# Fitting an antibody to a zinc ribbon protein

A surface built largely from loops, with cysteines, glycines and tyrosines scattered among charged side chains, poses an awkward chemical problem. A binder has to cover its nonpolar patches while compensating the polar groups that lose their water. That was the task for an antibody Fv designed against a zinc ribbon domain-containing protein from Eubacterium. All structures and binding outcomes here were computed predictions, and none came from an experiment.

Target sequence: MRDAKNNIETGFSARAKTYFKKGSLFSKDKTFDGELKSLRRVVRKNAEDSESRKHYSYHTFVIKKGSREMTYVFKGHPEMDFTQYFKKGELVRHHAGYEIPEKYDKTEDDEILCIICGEFSPVDKNQCPYCGGVLLK

Starting Fv: VH: EVQLVQSGAEVKKPGSSVKVSCKASGGTSNIGPTSWVRQAPGQGLEWMGGIGPRSGAANYAQKFQGRVTITADESTSTAYMELSSLRSEDTAVYYCARERINGGIPSISWGQGTLVTVSS VL: NFMLTQPHSVSESPGKTVTISCTRSSGKRFKQYNYWYQQRPGSAPTTVIYRTNYLASGVPDRFSGSIDSSSNSASLTISGLKTEDEADYYCQSRNISTFQHVFGGGTKLTVL

Residues are numbered sequentially along each chain, not by an antibody scheme. Each mutant was made from the running best and compared with it.

## Light-chain I to V at position 96

Light-chain I96, in CDR-L3, rested against target P129 and Y130. Shortening it to valine was predicted to be tolerated, with no real change in binding, and the starting design remained the running best. Valine kept Y130 but lost P129, and heavy-chain S55 came away from target Y19. Apparently neither lost contact was worth much.

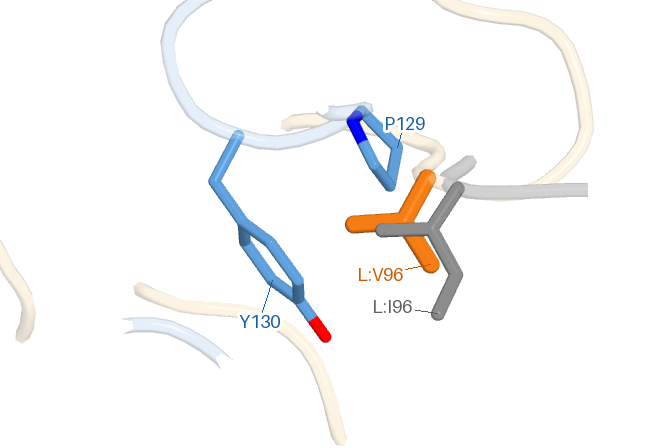
The light-chain I to V swap at position 96, with the old side chain in gray, the new one in orange, and target P129 and Y130 in blue. Dashes in these pictures mark polar contacts in a single prediction; the discussion ignores those that don't recur across predictions.

## Heavy-chain I to V at position 101

In CDR-H3, heavy-chain I101 lay on target C117 and C131. The valine mutant was predicted to bind more tightly and became the running best.

The pose shifted, with V101 touching target I116 as well as both cysteines. Heavy-chain P53 gained target I116 and C131, while heavy-chain S55 and I105 lost target Y19 and Y56, respectively. Removing a methyl group probably let the heavy chain settle closer to the cysteine-bearing loops.

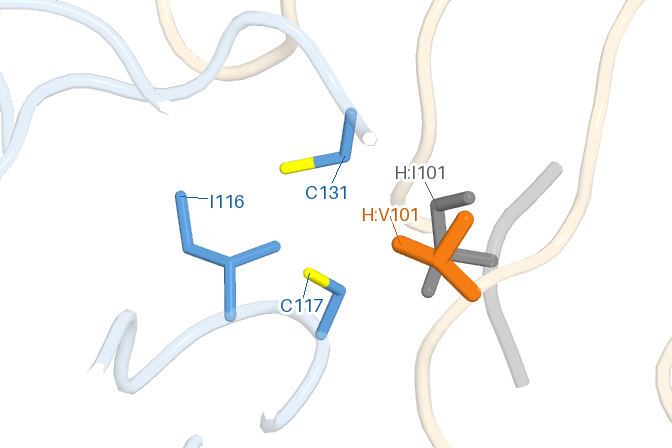
The heavy-chain I to V swap at position 101, beside target I116, C117 and C131.

## Heavy-chain E to A at position 99

Heavy-chain E99, at the base of CDR-H3, had no lasting contact with the target. Replacing it with alanine brought a large predicted loss, and the complex could not be modelled reliably. Interface contacts did not explain this, although the glutamate may have supported the loop from within the antibody.

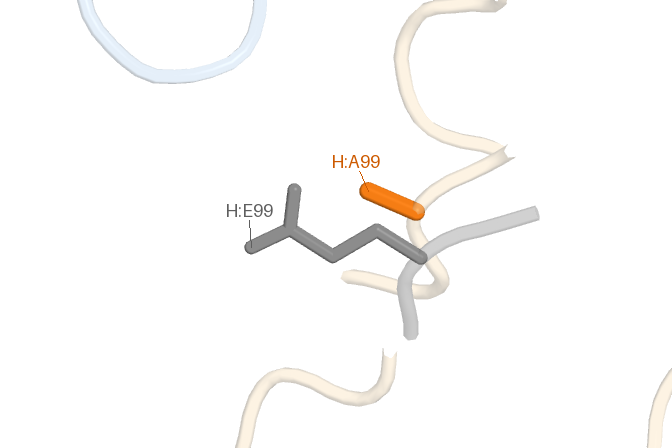
The heavy-chain E to A swap at position 99, with no target residue near enough to draw.

## Light-chain I to V at position 96, alongside heavy-chain V101

With heavy-chain V101 in place, light-chain I96 still touched target P129 and Y130, and it was again shortened to valine. Predicted binding was essentially unchanged, so isoleucine stayed. This time valine reached both target residues, and light-chain Y33 gained packing and a hydrogen bond with target H77. Either branched side chain seemed adequate at this position.

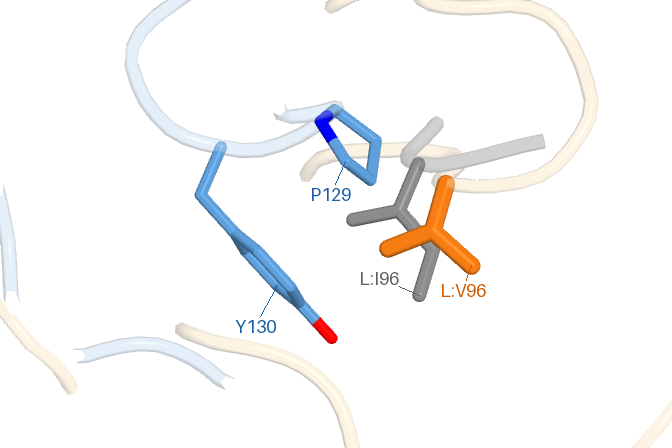
The light-chain I to V swap at position 96, next to target P129 and Y130.

## Heavy-chain G to D at position 103

Aspartate replaced heavy-chain G103, a CDR-H3 residue with no consistent partner on the target. The mutant was expected to be a weaker binder and was set aside. D103 found no partner either, although light-chain D61 picked up target R53. The contacts left the loss unexplained, but the loop may have needed glycine's flexibility or been ill suited to a negative charge.

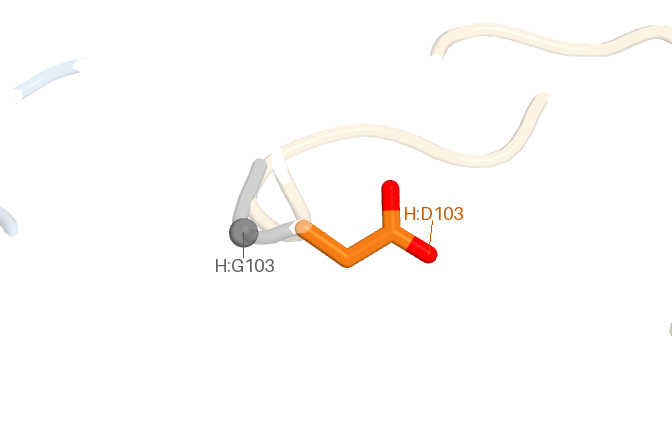
The heavy-chain G to D swap at position 103, with no target residue close enough to show.

## Heavy-chain A to I at position 57

Heavy-chain A57, in CDR-H2, made a backbone hydrogen bond to target Q127. With isoleucine there, the Fv was neither a better nor a poorer predicted binder, and the swap was not kept. Packing against Q127 took the place of the hydrogen bond, in what looked like an even trade.

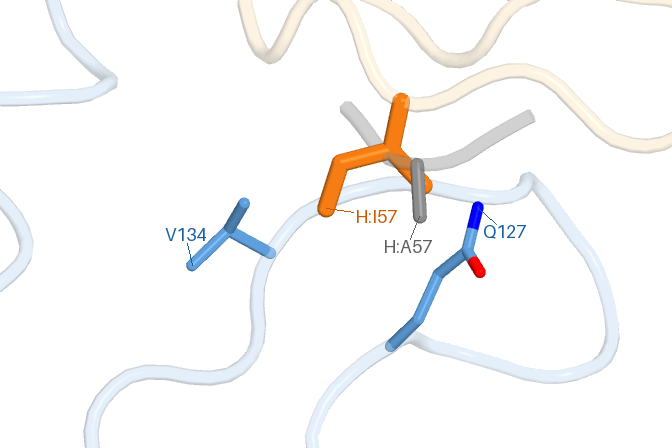
The heavy-chain A to I swap at position 57, near target Q127 and V134.

## Light-chain F to A at position 99

Light-chain F99, in CDR-L3, lay against target Q127 and P129. Cutting it back to alanine was predicted to be severely damaging, and no trustworthy binding arrangement emerged. Aromatic rings pack well against proline, and a methyl group probably could not supply the missing surface.

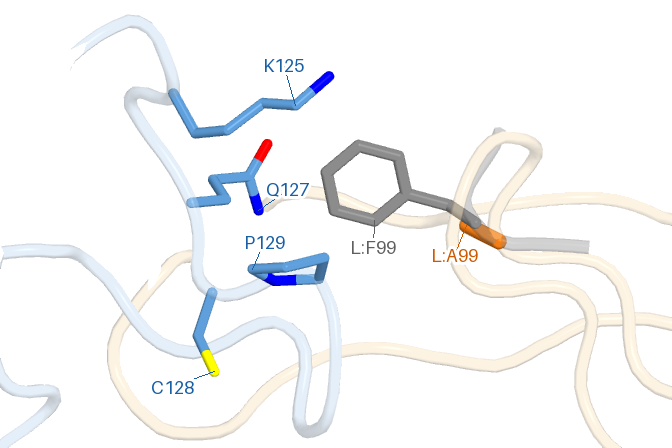
The light-chain F to A swap at position 99, with target K125, Q127, C128 and P129.

## Heavy-chain I to L at position 31

Heavy-chain I31, which touched target Y98 from CDR-H1, was exchanged for its isomer leucine. This mutant was predicted to bind more weakly. Leucine made no stable contact, and heavy-chain P53 lost target C131. Moving the side-chain branch may have disturbed the fit of neighbouring loops, though the contacts alone did not establish the cause.

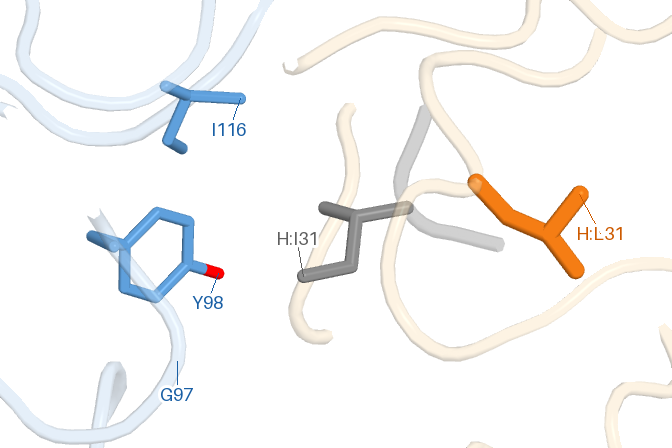
The heavy-chain I to L swap at position 31, near target G97, Y98 and I116.

## Light-chain Y to H at position 33

In CDR-L1, light-chain Y33 hydrogen-bonded to target E119 and leaned on both E119 and Y130. Histidine was predicted to be tolerated but offered no gain, so tyrosine remained. The smaller ring held only Y130, and the bond from heavy-chain A57 to target Q127 also disappeared. A ring against Y130 appeared sufficient without the bond to E119.

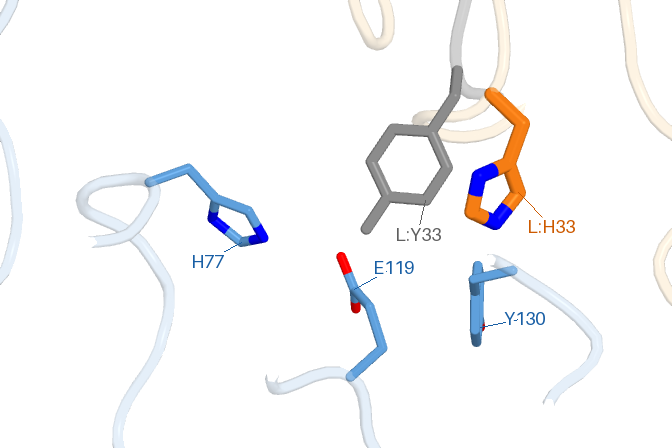
The light-chain Y to H swap at position 33, among target H77, E119 and Y130.

## Heavy-chain P to S at position 53

Heavy-chain P53, in CDR-H2, nestled against target I116, C131, G132 and G133. Serine in its place made a poorer predicted binder. Only the I116 contact survived, and heavy-chain I31 lost target Y98. Proline's compact, rigid ring probably matched the glycine-rich stretch better than a small polar side chain could.

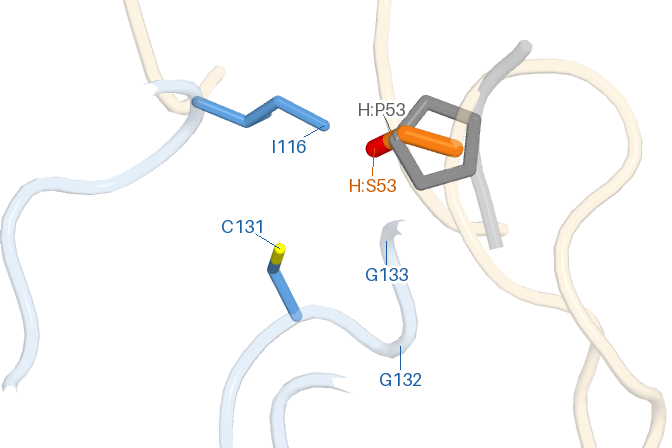
The heavy-chain P to S swap at position 53, beside target I116, C131, G132 and G133.

## Heavy-chain I to W at position 31

Tryptophan was put in place of heavy-chain I31, the neighbour of target Y98. The result was a predicted loss. Although an indole can stack on tyrosine, this one settled on nothing in the target, suggesting that extra nonpolar bulk was of little use here.

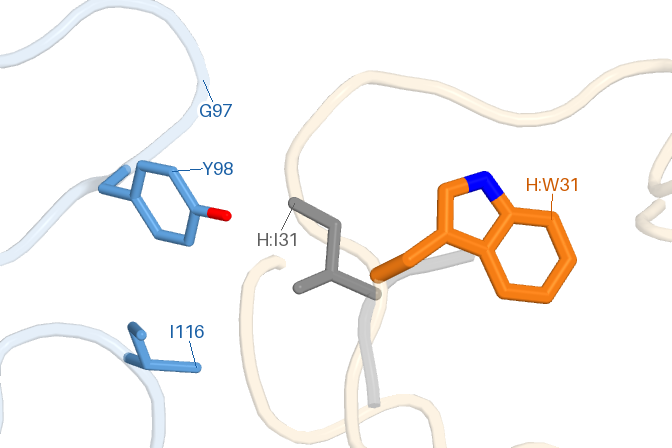
The heavy-chain I to W swap at position 31, with target G97, Y98 and I116.

## Heavy-chain G to T at position 52

Heavy-chain G52, in CDR-H2, only grazed target C131, G132 and G133. The threonine mutant was expected to be a far weaker binder and could not be placed on the target with confidence. Glycine's light contact probably reflected a close approach that left no room for a branched side chain.

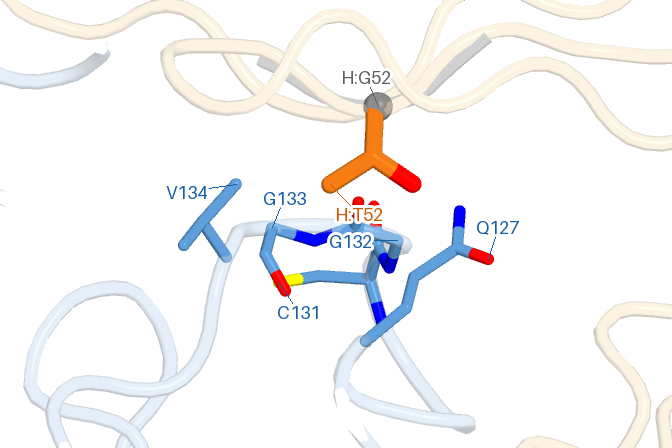
The heavy-chain G to T swap at position 52, laid onto the earlier design's pose near target Q127, C131, G132, G133 and V134.

## Heavy-chain P to Q at position 53

Glutamine replaced heavy-chain P53 where it met target I116 and C131 through G133. A large predicted loss followed, with no dependable model of the complex. Like serine, glutamine gave up the ring and added polarity, and its greater length may also have crowded the site.

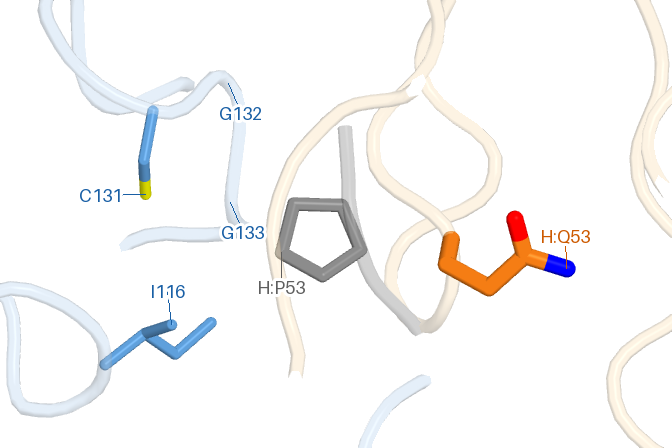
The heavy-chain P to Q swap at position 53, overlaid on the earlier design's pose with target I116, C131, G132 and G133.

## Heavy-chain G to R at position 104

Heavy-chain G104, in CDR-H3, brushed target K75. With arginine there, the Fv was predicted to bind much more weakly, and its position on the target became uncertain. Added bulk, repulsion from the lysine and lost backbone freedom were all plausible causes that this mutant could not separate.

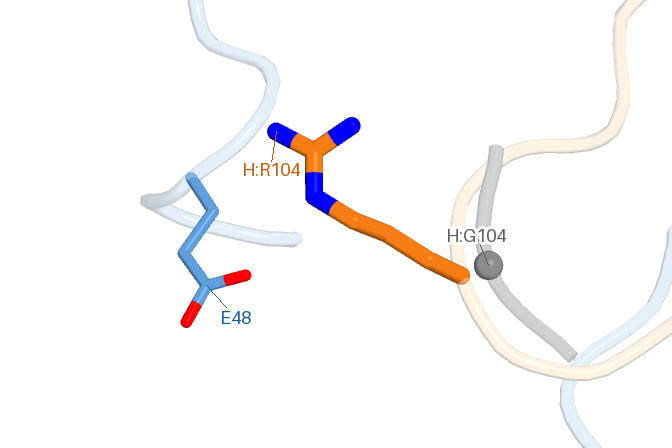
The heavy-chain G to R swap at position 104, shown with target E48.

## Heavy-chain I to N at position 31 and light-chain K to R at position 31

Two swaps came together. Heavy-chain I31, against target Y98, became asparagine, and light-chain K31, a CDR-L1 residue with no regular target contact, became arginine. The pair was predicted to be advantageous, and both were carried into the new running best.

Neither new side chain engaged the target consistently. Elsewhere, heavy-chain I105 and P106 gained target Y56, while light-chain N53 lost its backbone hydrogen bond to target K54. The benefit may have come indirectly through the seating of CDR-H3, but neither swap could be credited alone. Leucine, tryptophan and asparagine had all given up Y98, so that contact could not by itself explain their different outcomes.

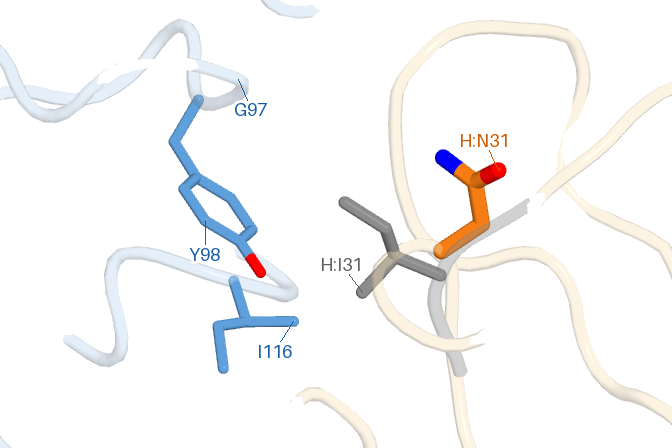
The heavy-chain I to N swap at position 31, near target G97, Y98 and I116.

## Heavy-chain R to V at position 54

Heavy-chain R54, in CDR-H2, lay against target Y98 and K21, close to the lysine's positive charge. Changing it to valine produced a predicted gain and a new running best.

V54 sat against target Y19, F20 and I116. Hydrogen bonds also formed from heavy-chain N59 to target Q127 and from light-chain R94 to the backbone of target Y130. The swap probably both relieved charge repulsion and gave a hydrophobic patch a suitable partner.

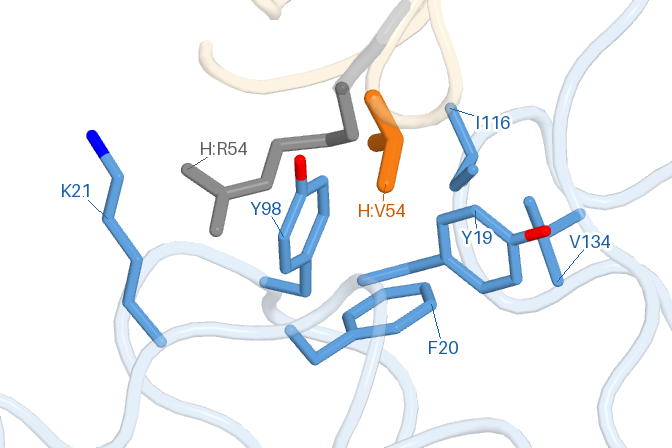
The heavy-chain R to V swap at position 54, among target Y19, F20, K21, Y98 and I116.

## Heavy-chain G to D at position 103, alongside heavy-chain V54

In this running best, heavy-chain G103 made a backbone hydrogen bond to target E99. Introducing aspartate gave a much poorer predicted binder, and glycine stayed.

The bond to E99 vanished, heavy-chain V101 lost target C131, and heavy-chain N102 lost both its packing with target Y98 and its hydrogen bond to the backbone of target I116. As before, aspartate may have strained the loop or brought an unwelcome charge, here beside a glutamate. The larger cost perhaps arose because the loop was now more closely engaged.

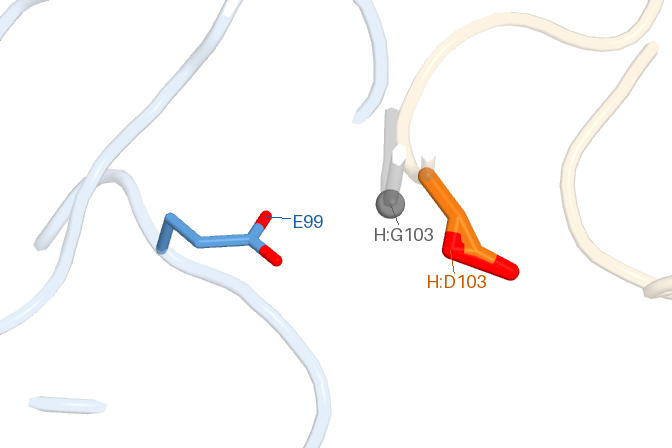
The heavy-chain G to D swap at position 103, beside target E99.

## The resulting Fv and what the target favored

The best design overall: VH: EVQLVQSGAEVKKPGSSVKVSCKASGGTSNNGPTSWVRQAPGQGLEWMGGIGPVSGAANYAQKFQGRVTITADESTSTAYMELSSLRSEDTAVYYCARERVNGGIPSISWGQGTLVTVSS VL: NFMLTQPHSVSESPGKTVTISCTRSSGKRFRQYNYWYQQRPGSAPTTVIYRTNYLASGVPDRFSGSIDSSSNSASLTISGLKTEDEADYYCQSRNISTFQHVFGGGTKLTVL

It carried heavy-chain I to N at position 31, R to V at position 54 and I to V at position 101, plus light-chain K to R at position 31. It was predicted to bind far more tightly than the starting Fv, with moderate confidence in the modelled interface.

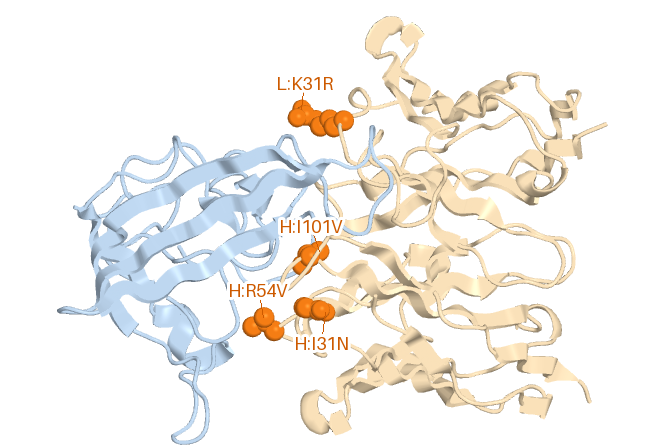
The whole final complex, with the target in pale blue, the binder in pale orange and the side chains that differ from the start as orange spheres.

The predictions favored compact nonpolar residues around the target's cysteine-bearing loops. On the heavy chain, that meant V101 against target I116, C117 and C131, P53 against target I116, C131 and G133, and V54 against target Y19, F20 and I116. On the light chain, they favored aromatic F99 over target P129, while target Y130 accepted isoleucine or valine at position 96 and tyrosine or histidine at position 33.

Other modelled contacts were never tested by a swap. Heavy-chain I105 and P106 covered target Y56, and light-chain Y50, R51 and Y54 gathered around target H77. Salt bridges joined light-chain R51 to target E119 and heavy-chain E74 to target K21.

The predictions also favored keeping heavy-chain E99 and the heavy-chain glycines at positions 52, 103 and 104, however little they touched the target. They argued against polar replacements for heavy-chain P53, leucine or tryptophan at heavy-chain position 31, arginine beside target K21 or K75, and aspartate near target E99.